The chemical problem at this site was one of mixed character. The target, a DUF1854 domain-containing protein from an unclassified Clostridium, presented strands on which aromatic and aliphatic side chains lay among asparagines and basic residues, beside loops carrying both greasy and acidic groups. A 69-residue helical minibinder had to cover the nonpolar patches while accommodating their polar neighbours. Every structure here was computed, and every verdict on binding came from prediction rather than measurement.

Target sequence: MKDLYGNVCYEEIEDLLKEQEIKLKSIIGRKITDIIAYSDEEFTSWSQPIIFIIEDTSLLVEVYDLEKLVLKWDYNLENDYFIDEVKWGNKKDSFRKLINSKIIKIDIIEFHRKLETIYTKDNENKINKINYYKNLIGIGIHTETGYIEIYNGIDEANITFEYLEREDLKRTMII

Starting binder: DPELEAELKDYAIELFKQIRDARRKAGGKFTVTAEELRTIVKERFPDVPIDSEEFIDAVQLVIFLILMQ

In silico complex, binder last:
């Protein structure tokens, strides 16, 4: 699927794996040589795409709108950051740990959650509303020295450097 | 009612953004309960029954967005 700018945009993991799994496997064992990520220092909000420079190739990652994941290879992005944004925001030490580190595996991350609401209506009737959330939310990159996860924040990306096991996160490993 | 459903969904997303911003300002120490969320949404949409699908879906959307973070 392509967004308004012709970028390949995934909403389902099956489509992502069909098109991207081989290319993602091809960077396992290669070093991240730079990460292009710009944010302000106060809140560290990631409203720009995140670009991994991986030796002689690059991978652009963008997440938005609850369920959209963009992966683009060797994209030639002109500088689009705002004047008050700085490289790596207030997370400079965390990003630095990943530079010149070999990628050892990649996770594709889905959020799976069942939410149930129960009301008693008219003293007798029970209303049971169940919603199932299954969203392709992001990507995690494991390296020899650290971890970085980019996941959907609706109007921005979230970035974390901490790997957490959660029952509501399903990780599909690419090695 | 598609228009009401859309309005509640848009408000749920806006409410989530307000909660996210409050958490950032408080250094992660801000919490909110499902009951508090229902109260907030009911104050904004007083004519929408709390047991309607649209209302329940909006509150669940806020909870889902919070949990996803």
């Amino acid at each position: 699927m392509k967004d308004l700018y012709g970028n390949v945009c995934y909403e389902e993991i099956e489509d992502l794996l069909k098109e991207q799994e081989i290319k993602l496997k091809s960077i396992i064992g290669r070093k991240i040589t730079d990460i292009i990520a710009y944010s302000d220092e106060e809140f560290t909000s990631w409203s720009q795409p995140i670009i991994f420079i991986i030796e002689d190739t690059s991978l652009l990652v963008e997440v938005y709108d609850l369920e959209k994941l963009v992966l683009k290879w060797d994209y030639n992005l002109e500088n689009d950051y705002f004047i008050d944004e700085v490289k790596w925001g207030n997370k400079k030490d965390s990003f630095r740990k990943l530079i010149n580190s070999k990628i050892i595996k990649i996770d594709i991350i889905e959020f799976h959650r069942k939410l149930e609401t129960i009301y008693t209506k008219d003293n007798e009737n029970k209303i049971n509303k169940i919603n199932y959330y299954k969203n392709l939310i992001g990507i995690g990159i494991h390296t020899e020295t650290g971890y970085i996860e980019i996941y959907n924040g609706i109007d921005e990306a979230n970035i974390t450097f901490e790997y957490l096991e959660r029952e509501d996160l399903k990780r599909t490993m690419i090695i | 009612d598609p228009e009401l459903e859309a309005e509640l969904k848009d408000y749920a997303i806006e409410l989530f953004k307000q909660i996210r911003d409050a958490r950032r300002k408080a250094g992660g120490k801000f919490t909110v309960t499902a009951e508090e969320l229902r109260t907030i949404v009911k104050e904004r949409f007083p004519d929408v029954p709390i047991d309607s699908e649209e209302f329940i879906d909006a509150v669940q959307l806020v909870i889902f967005l919070i949990l996803m973070q």

The binder's third helix lay along the strands, while its first faced the target's Ile154, Asp155 and Glu156. Each variant was built on the best design so far, the baseline, and compared with it. Edited residues always belong to the binder, and their contact partners to the target.

## Arginine at 68

The predicted affinity with arginine in place of Met68 exceeded that of the starting design. Methionine, near the end of the third helix, had rested against the target's Phe111, Ile137 and Asn152. Arginine kept that packing and added hydrogen bonds to Asn135, Asn152 and the backbones of Leu66 and Asn152. Its aliphatic stem and polar tip apparently suited a greasy patch edged with polar groups. This became the baseline.

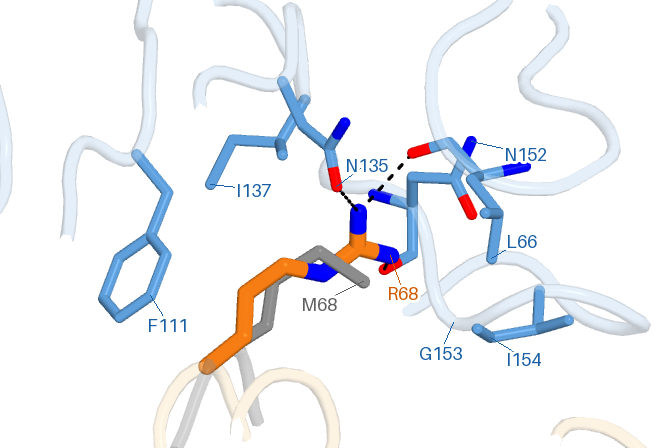
Arginine in place of Met68 near Phe111, Asn135 and Asn152, with the old side chain gray, the new one orange and target residues blue. In every panel, a dashed line is a polar contact in that particular model; the description keeps to bonds found in a majority of the models.

## Tyrosine at 64

In silico, tyrosine in place of Phe64 raised affinity. The ring, one helical turn before Arg68, still lay against the target's Phe111, Arg113 and Tyr133, but a nonpolar contact with Asn135 became a hydrogen bond. The hydroxyl probably gave that amide a better partner, although the binder's Gln60 lost touch with Tyr133. The edit was kept.

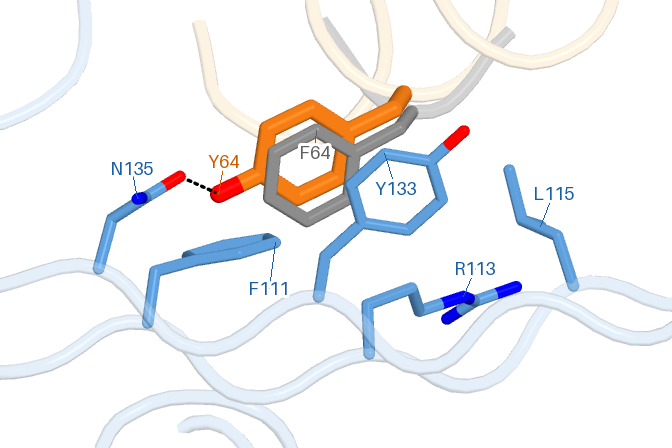
Tyrosine in place of Phe64, with the target's Phe111, Arg113, Tyr133 and Asn135.

## Arginine at 17, serine at 60

With arginine in place of Lys17 and serine in place of Gln60, modelled binding was better. Arginine preserved the first helix's salt bridge to Asp155. Serine, on the third helix, gave up glutamine's reach to Leu115, Thr117 and Lys129, kept Asn131 and hydrogen-bonded to Tyr133, as did the backbone of the binder's Leu61. A smaller residue may have let the helix settle closer, but neither edit was isolated. Both were carried forward.

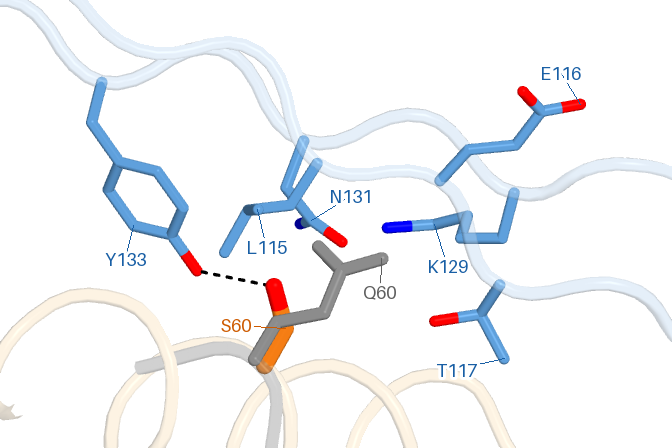
Serine in place of Gln60, with the target's Thr117, Asn131 and Tyr133.

## Isoleucine at 65

Isoleucine in place of Leu65 made essentially no difference to predicted complex formation. Both isomers sat against the target's loop residues Leu66 and Ile154, which seemed to accept either shape, though the binder's Arg68 lost its bond to the Asn152 backbone. The baseline kept leucine.

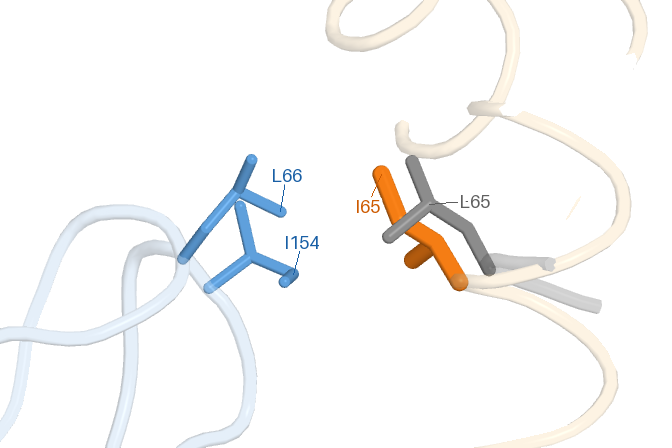
Isoleucine in place of Leu65, beside the target's Leu66 and Ile154.

## Valine at 13, isoleucine at 68

Putting valine in place of Ile13 and isoleucine in place of Arg68 would, by the prediction, severely compromise binding. Position 13, on the first helix, only grazed the target either way. Isoleucine at 68 met Phe111 and Tyr151 but lost all of arginine's hydrogen bonds, making it the likelier cause. Neither edit was kept.

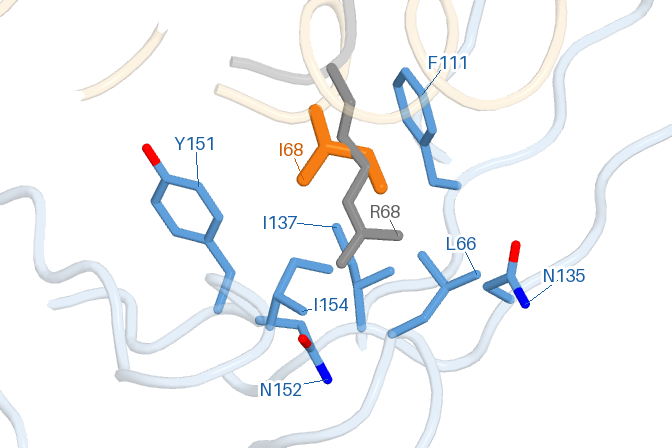
Isoleucine in place of Arg68, with the target's Phe111, Tyr151 and Asn152.

## Arginine at 53, valine at 61

The computed affinity with arginine in place of Glu53 and valine in place of Leu61 fell far below the baseline's. Glutamate had been marginally near the target's Lys129, and arginine found no stable partner. The backbone bond from 61 to Tyr133 disappeared, as did the bond from the binder's Arg68 to Asn135. Charge repulsion or valine's poor helix propensity could each have unsettled the third helix. Both were dropped.

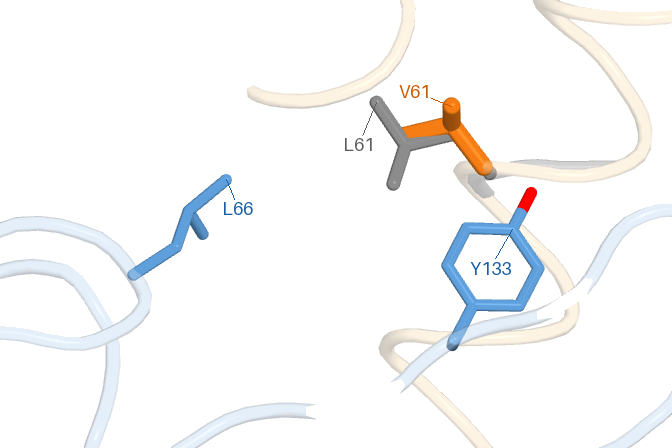
Valine in place of Leu61, near the target's Leu66 and Tyr133.

## Glutamine at 17 and 64

In silico, glutamine in place of both Arg17 and Tyr64 lowered affinity sharply. The salt bridge to Asp155 became a neutral hydrogen bond. Gln64 still reached Phe111, Tyr133 and Asn135 but lost Arg113, suggesting that a flexible amide could not replace the ring's broad face, though the edits were not separated. The baseline stood.

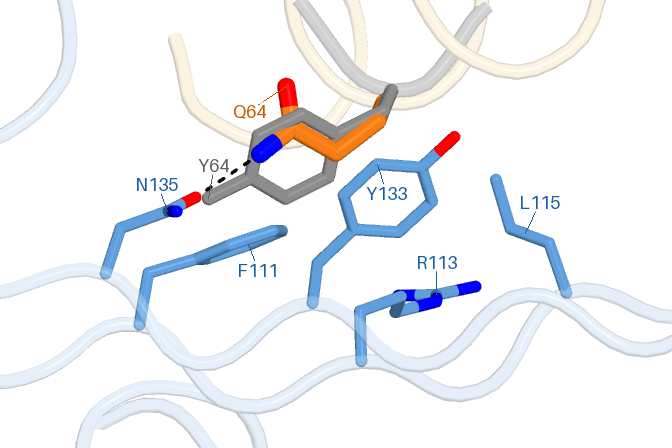
Glutamine in place of Tyr64, with the target's Phe111, Arg113, Tyr133 and Asn135.

## Tyrosine at 61, tryptophan at 64

With tyrosine in place of Leu61 and tryptophan in place of Tyr64, predicted binding was much worse. Position 61 lost its backbone bond to Tyr133. Tryptophan bonded to Asn135 but left Arg113, and the binder's Arg68 lost its bonds to Asn135 and the Asn152 backbone. The added bulk may have crowded this face of the helix, and the pair was discarded.

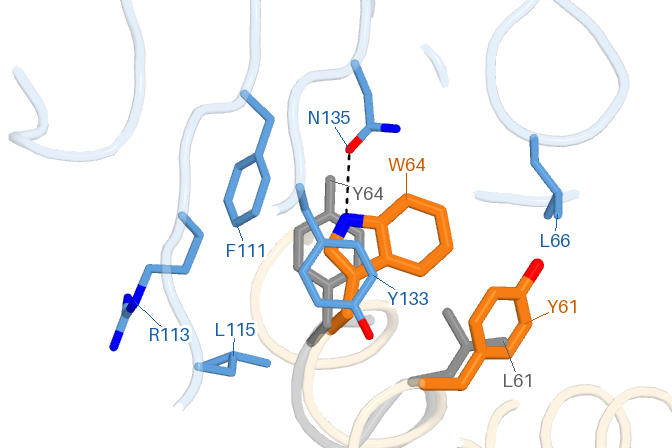
Tryptophan in place of Tyr64 and tyrosine in place of Leu61, around the target's Tyr133 and Asn135.

## Glutamine at 60, alanine at 64

Glutamine in place of Ser60, together with alanine in place of Tyr64, brought a loss in modelled complex formation. Glutamine recovered its original contacts but lacked serine's bond to Tyr133. Alanine touched only Tyr133, giving up Phe111, Arg113 and Asn135. Either edit could have contributed, and neither was retained.

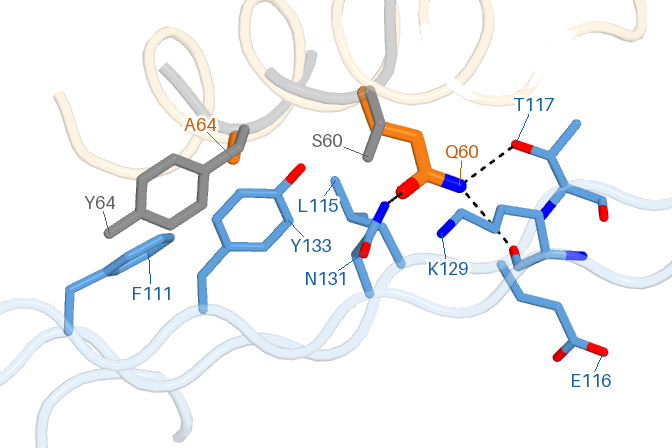
Glutamine in place of Ser60 and alanine in place of Tyr64, with the target's Phe111, Asn131 and Tyr133.

## Leucine at 68

Leucine in place of Arg68 would probably weaken binding, according to the model. It covered Phe111 and Ile137 but lost Ile154 and could offer no side-chain hydrogen bonds. As a lone edit, it argued that hydrophobic contact met only part of this pocket's needs. Arginine stayed.

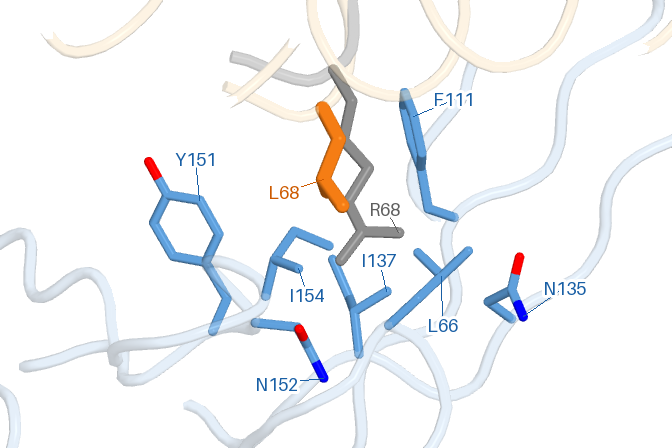
Leucine in place of Arg68, with the target's Phe111, Ile137 and Asn152.

## Asparagine at 65

The expected affinity with asparagine in place of Leu65 trailed the baseline's by a wide margin, and the binder could no longer be placed reliably. Leucine had covered the target's Leu66 and Ile154, where an amide would presumably shed water without finding a partner. The edit was rejected.

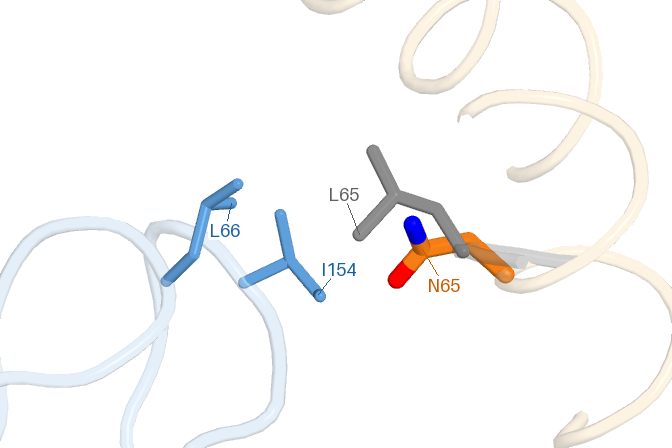
Asparagine in place of Leu65, laid onto the earlier pose beside the target's Leu66 and Ile154.

## Isoleucine at 24, phenylalanine at 64

In silico, isoleucine in place of Arg24 with phenylalanine in place of Tyr64 reduced affinity. The first helix lost its salt bridges to Glu156, from both position 24 and the binder's Arg20. Phenylalanine kept the ring contacts but not the bond to Asn135. That fitted the earlier preference for tyrosine, leaving the cost at 24 uncertain. The baseline was unchanged.

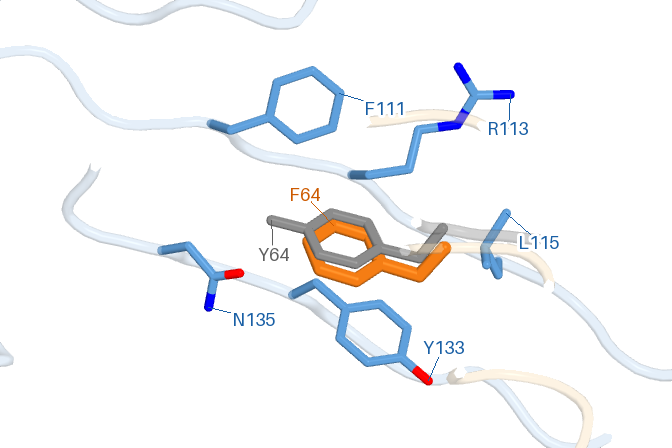
Phenylalanine in place of Tyr64, with the target's Phe111, Tyr133 and Asn135.

## Methionine at 68

With methionine in place of Arg68, computed binding was worse. The original residue fitted against the target's Leu66, Phe111, Ile137 and Asn152, but arginine's hydrogen bonds were gone, and new ones from the binder's Tyr64 and Gln69 evidently did not compensate. Arginine was retained.

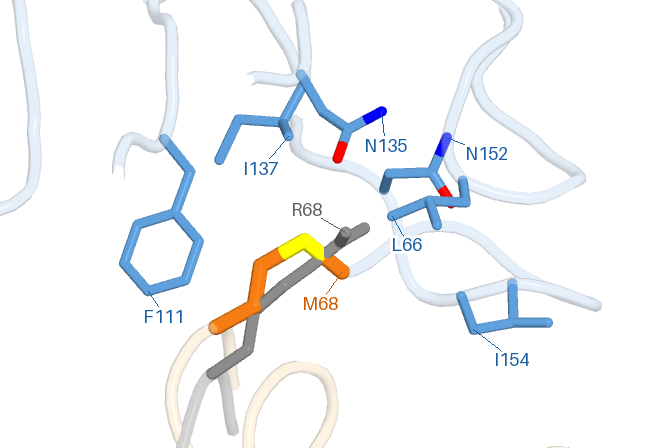
Methionine in place of Arg68, with the target's Phe111, Asn135 and Asn152.

## Glutamine at 51, isoleucine at 65

Glutamine in place of Asp51, combined with isoleucine in place of Leu65, caused a large loss in predicted complex formation. No dependable arrangement emerged. Since isoleucine alone had been tolerated, suspicion fell on Asp51, in the loop before the third helix, whose backbone had bonded to Tyr119. Neither edit was adopted.

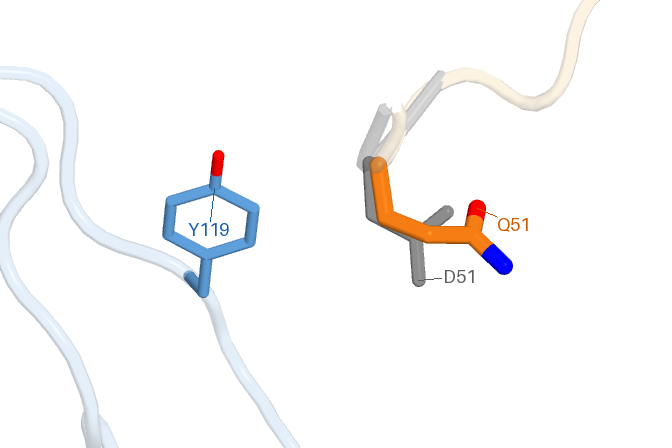
Glutamine in place of Asp51, laid onto the earlier pose near the target's Tyr119.

## Alanine at 17

Alanine in place of Arg17 would probably leave binding about as it was, the prediction indicated. The salt bridge to Asp155 vanished, so it was apparently worth little, as is common where charges stay solvated. This hinted that positions 60 and 64 had mattered more in the earlier pairings with 17. The baseline kept arginine.

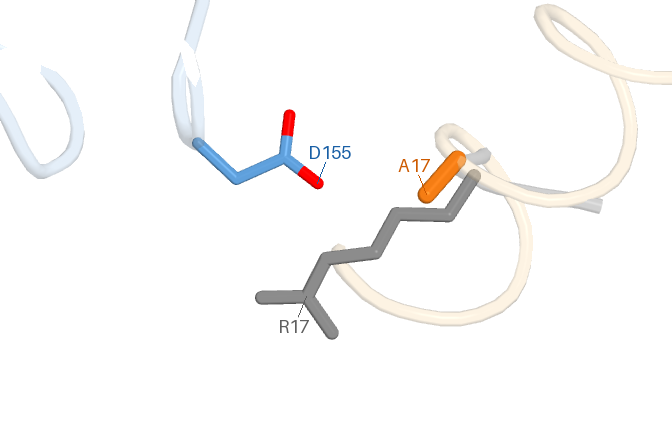
Alanine in place of Arg17, beside the target's Asp155.

## Lysine at 51

The predicted affinity with lysine in place of Asp51 lay far below the baseline's, and the model could not settle on a complex. Aspartate's backbone bond to Tyr119 did not explain such dependence on the side chain. Perhaps the short carboxylate shaped the binder's loop or complemented nearby target lysines, roles that glutamine and lysine would both fill poorly. Aspartate remained.

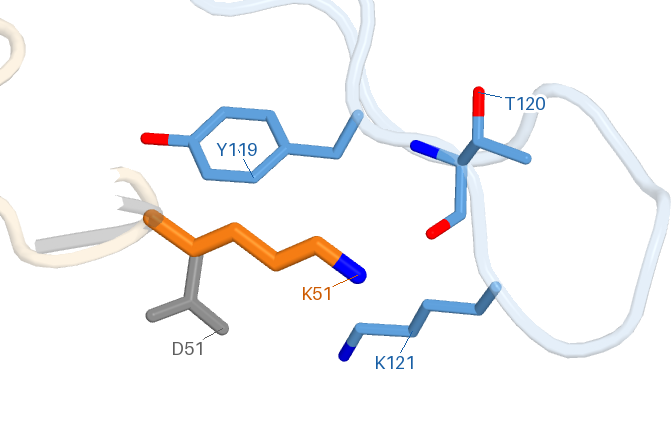
Lysine in place of Asp51, laid onto the earlier pose near the target's Tyr119 and Lys121.

## Methionine at 60, glycine at 65

In silico, methionine in place of Ser60 with glycine in place of Leu65 greatly lowered affinity. No trustworthy docking remained to inspect. Methionine lacked serine's hydroxyl for Asn131 and Tyr133, while glycine removed the side chain covering Leu66 and Ile154 and may have loosened the helix. Both were set aside.

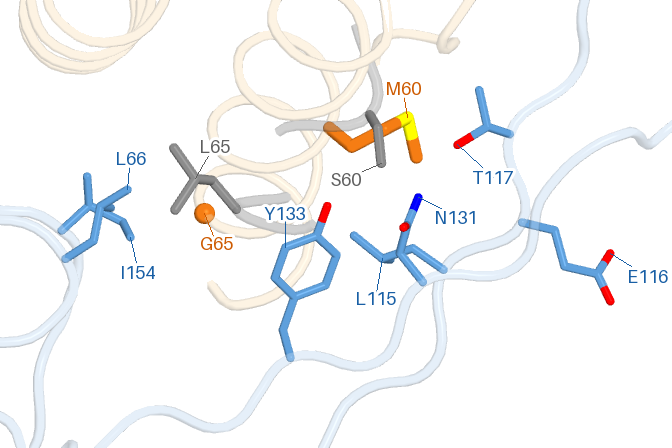
Methionine in place of Ser60 and glycine in place of Leu65, with the target's Leu66, Asn131, Tyr133 and Ile154.

## Arginine at 53, glutamate at 69

With arginine in place of Glu53 and glutamate in place of Gln69, modelled binding was far worse. The binder's position became uncertain, although the original residues had only brushed Lys129 and Gly153, so the contacts explained little. Both variants containing Arg53 fared badly, consistent with repulsion from the target's Lys129, but it was never tested alone. Neither edit was kept.

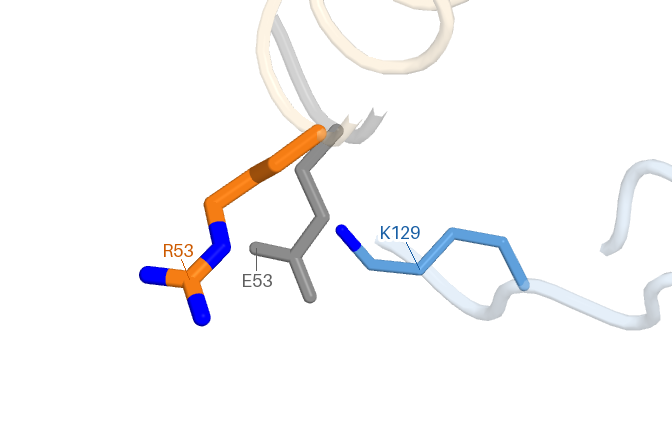
Arginine in place of Glu53, near the target's Lys129.

## What this target wanted

The best design was the third variant, carrying Arg17, Ser60, Tyr64 and Arg68. Its predicted binding was far better than the starting design's, and its interface was modelled with confidence.

Final binder: DPELEAELKDYAIELFRQIRDARRKAGGKFTVTAEELRTIVKERFPDVPIDSEEFIDAVSLVIYLILRQ

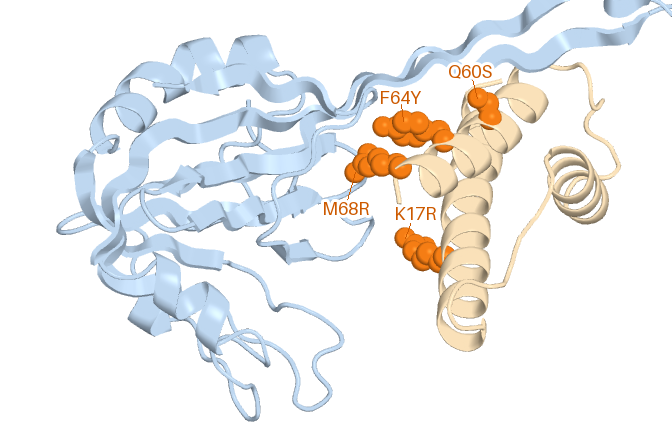
The final complex, with the target pale blue, the binder pale orange and side chains that differ from the start as orange spheres.

The predictions favored a third helix that combined packing with hydrogen bonding. Arginine at 68 covered the target's Phe111 and Ile137 while bonding to Asn135 and Asn152, and tyrosine at 64 supplied both a ring and a hydroxyl for Asn135. Position 65 needed a branched hydrophobe against the target's Leu66 and Ile154. Serine at 60, facing Asn131 and Tyr133, was favored on less direct evidence. The binder's Phe16, Ile56 and Ile63 added nonpolar contact and its Arg20, Arg24 and Asp57 made salt bridges, although none was tested alone and the bridge from 17 appeared dispensable.

The predictions argued against nonpolar residues at 68, asparagine or glycine at 65, and replacing Asp51. More tentatively, because those edits came in pairs, they discouraged arginine at 53, replacing Leu61, and going much smaller or larger than tyrosine at 64.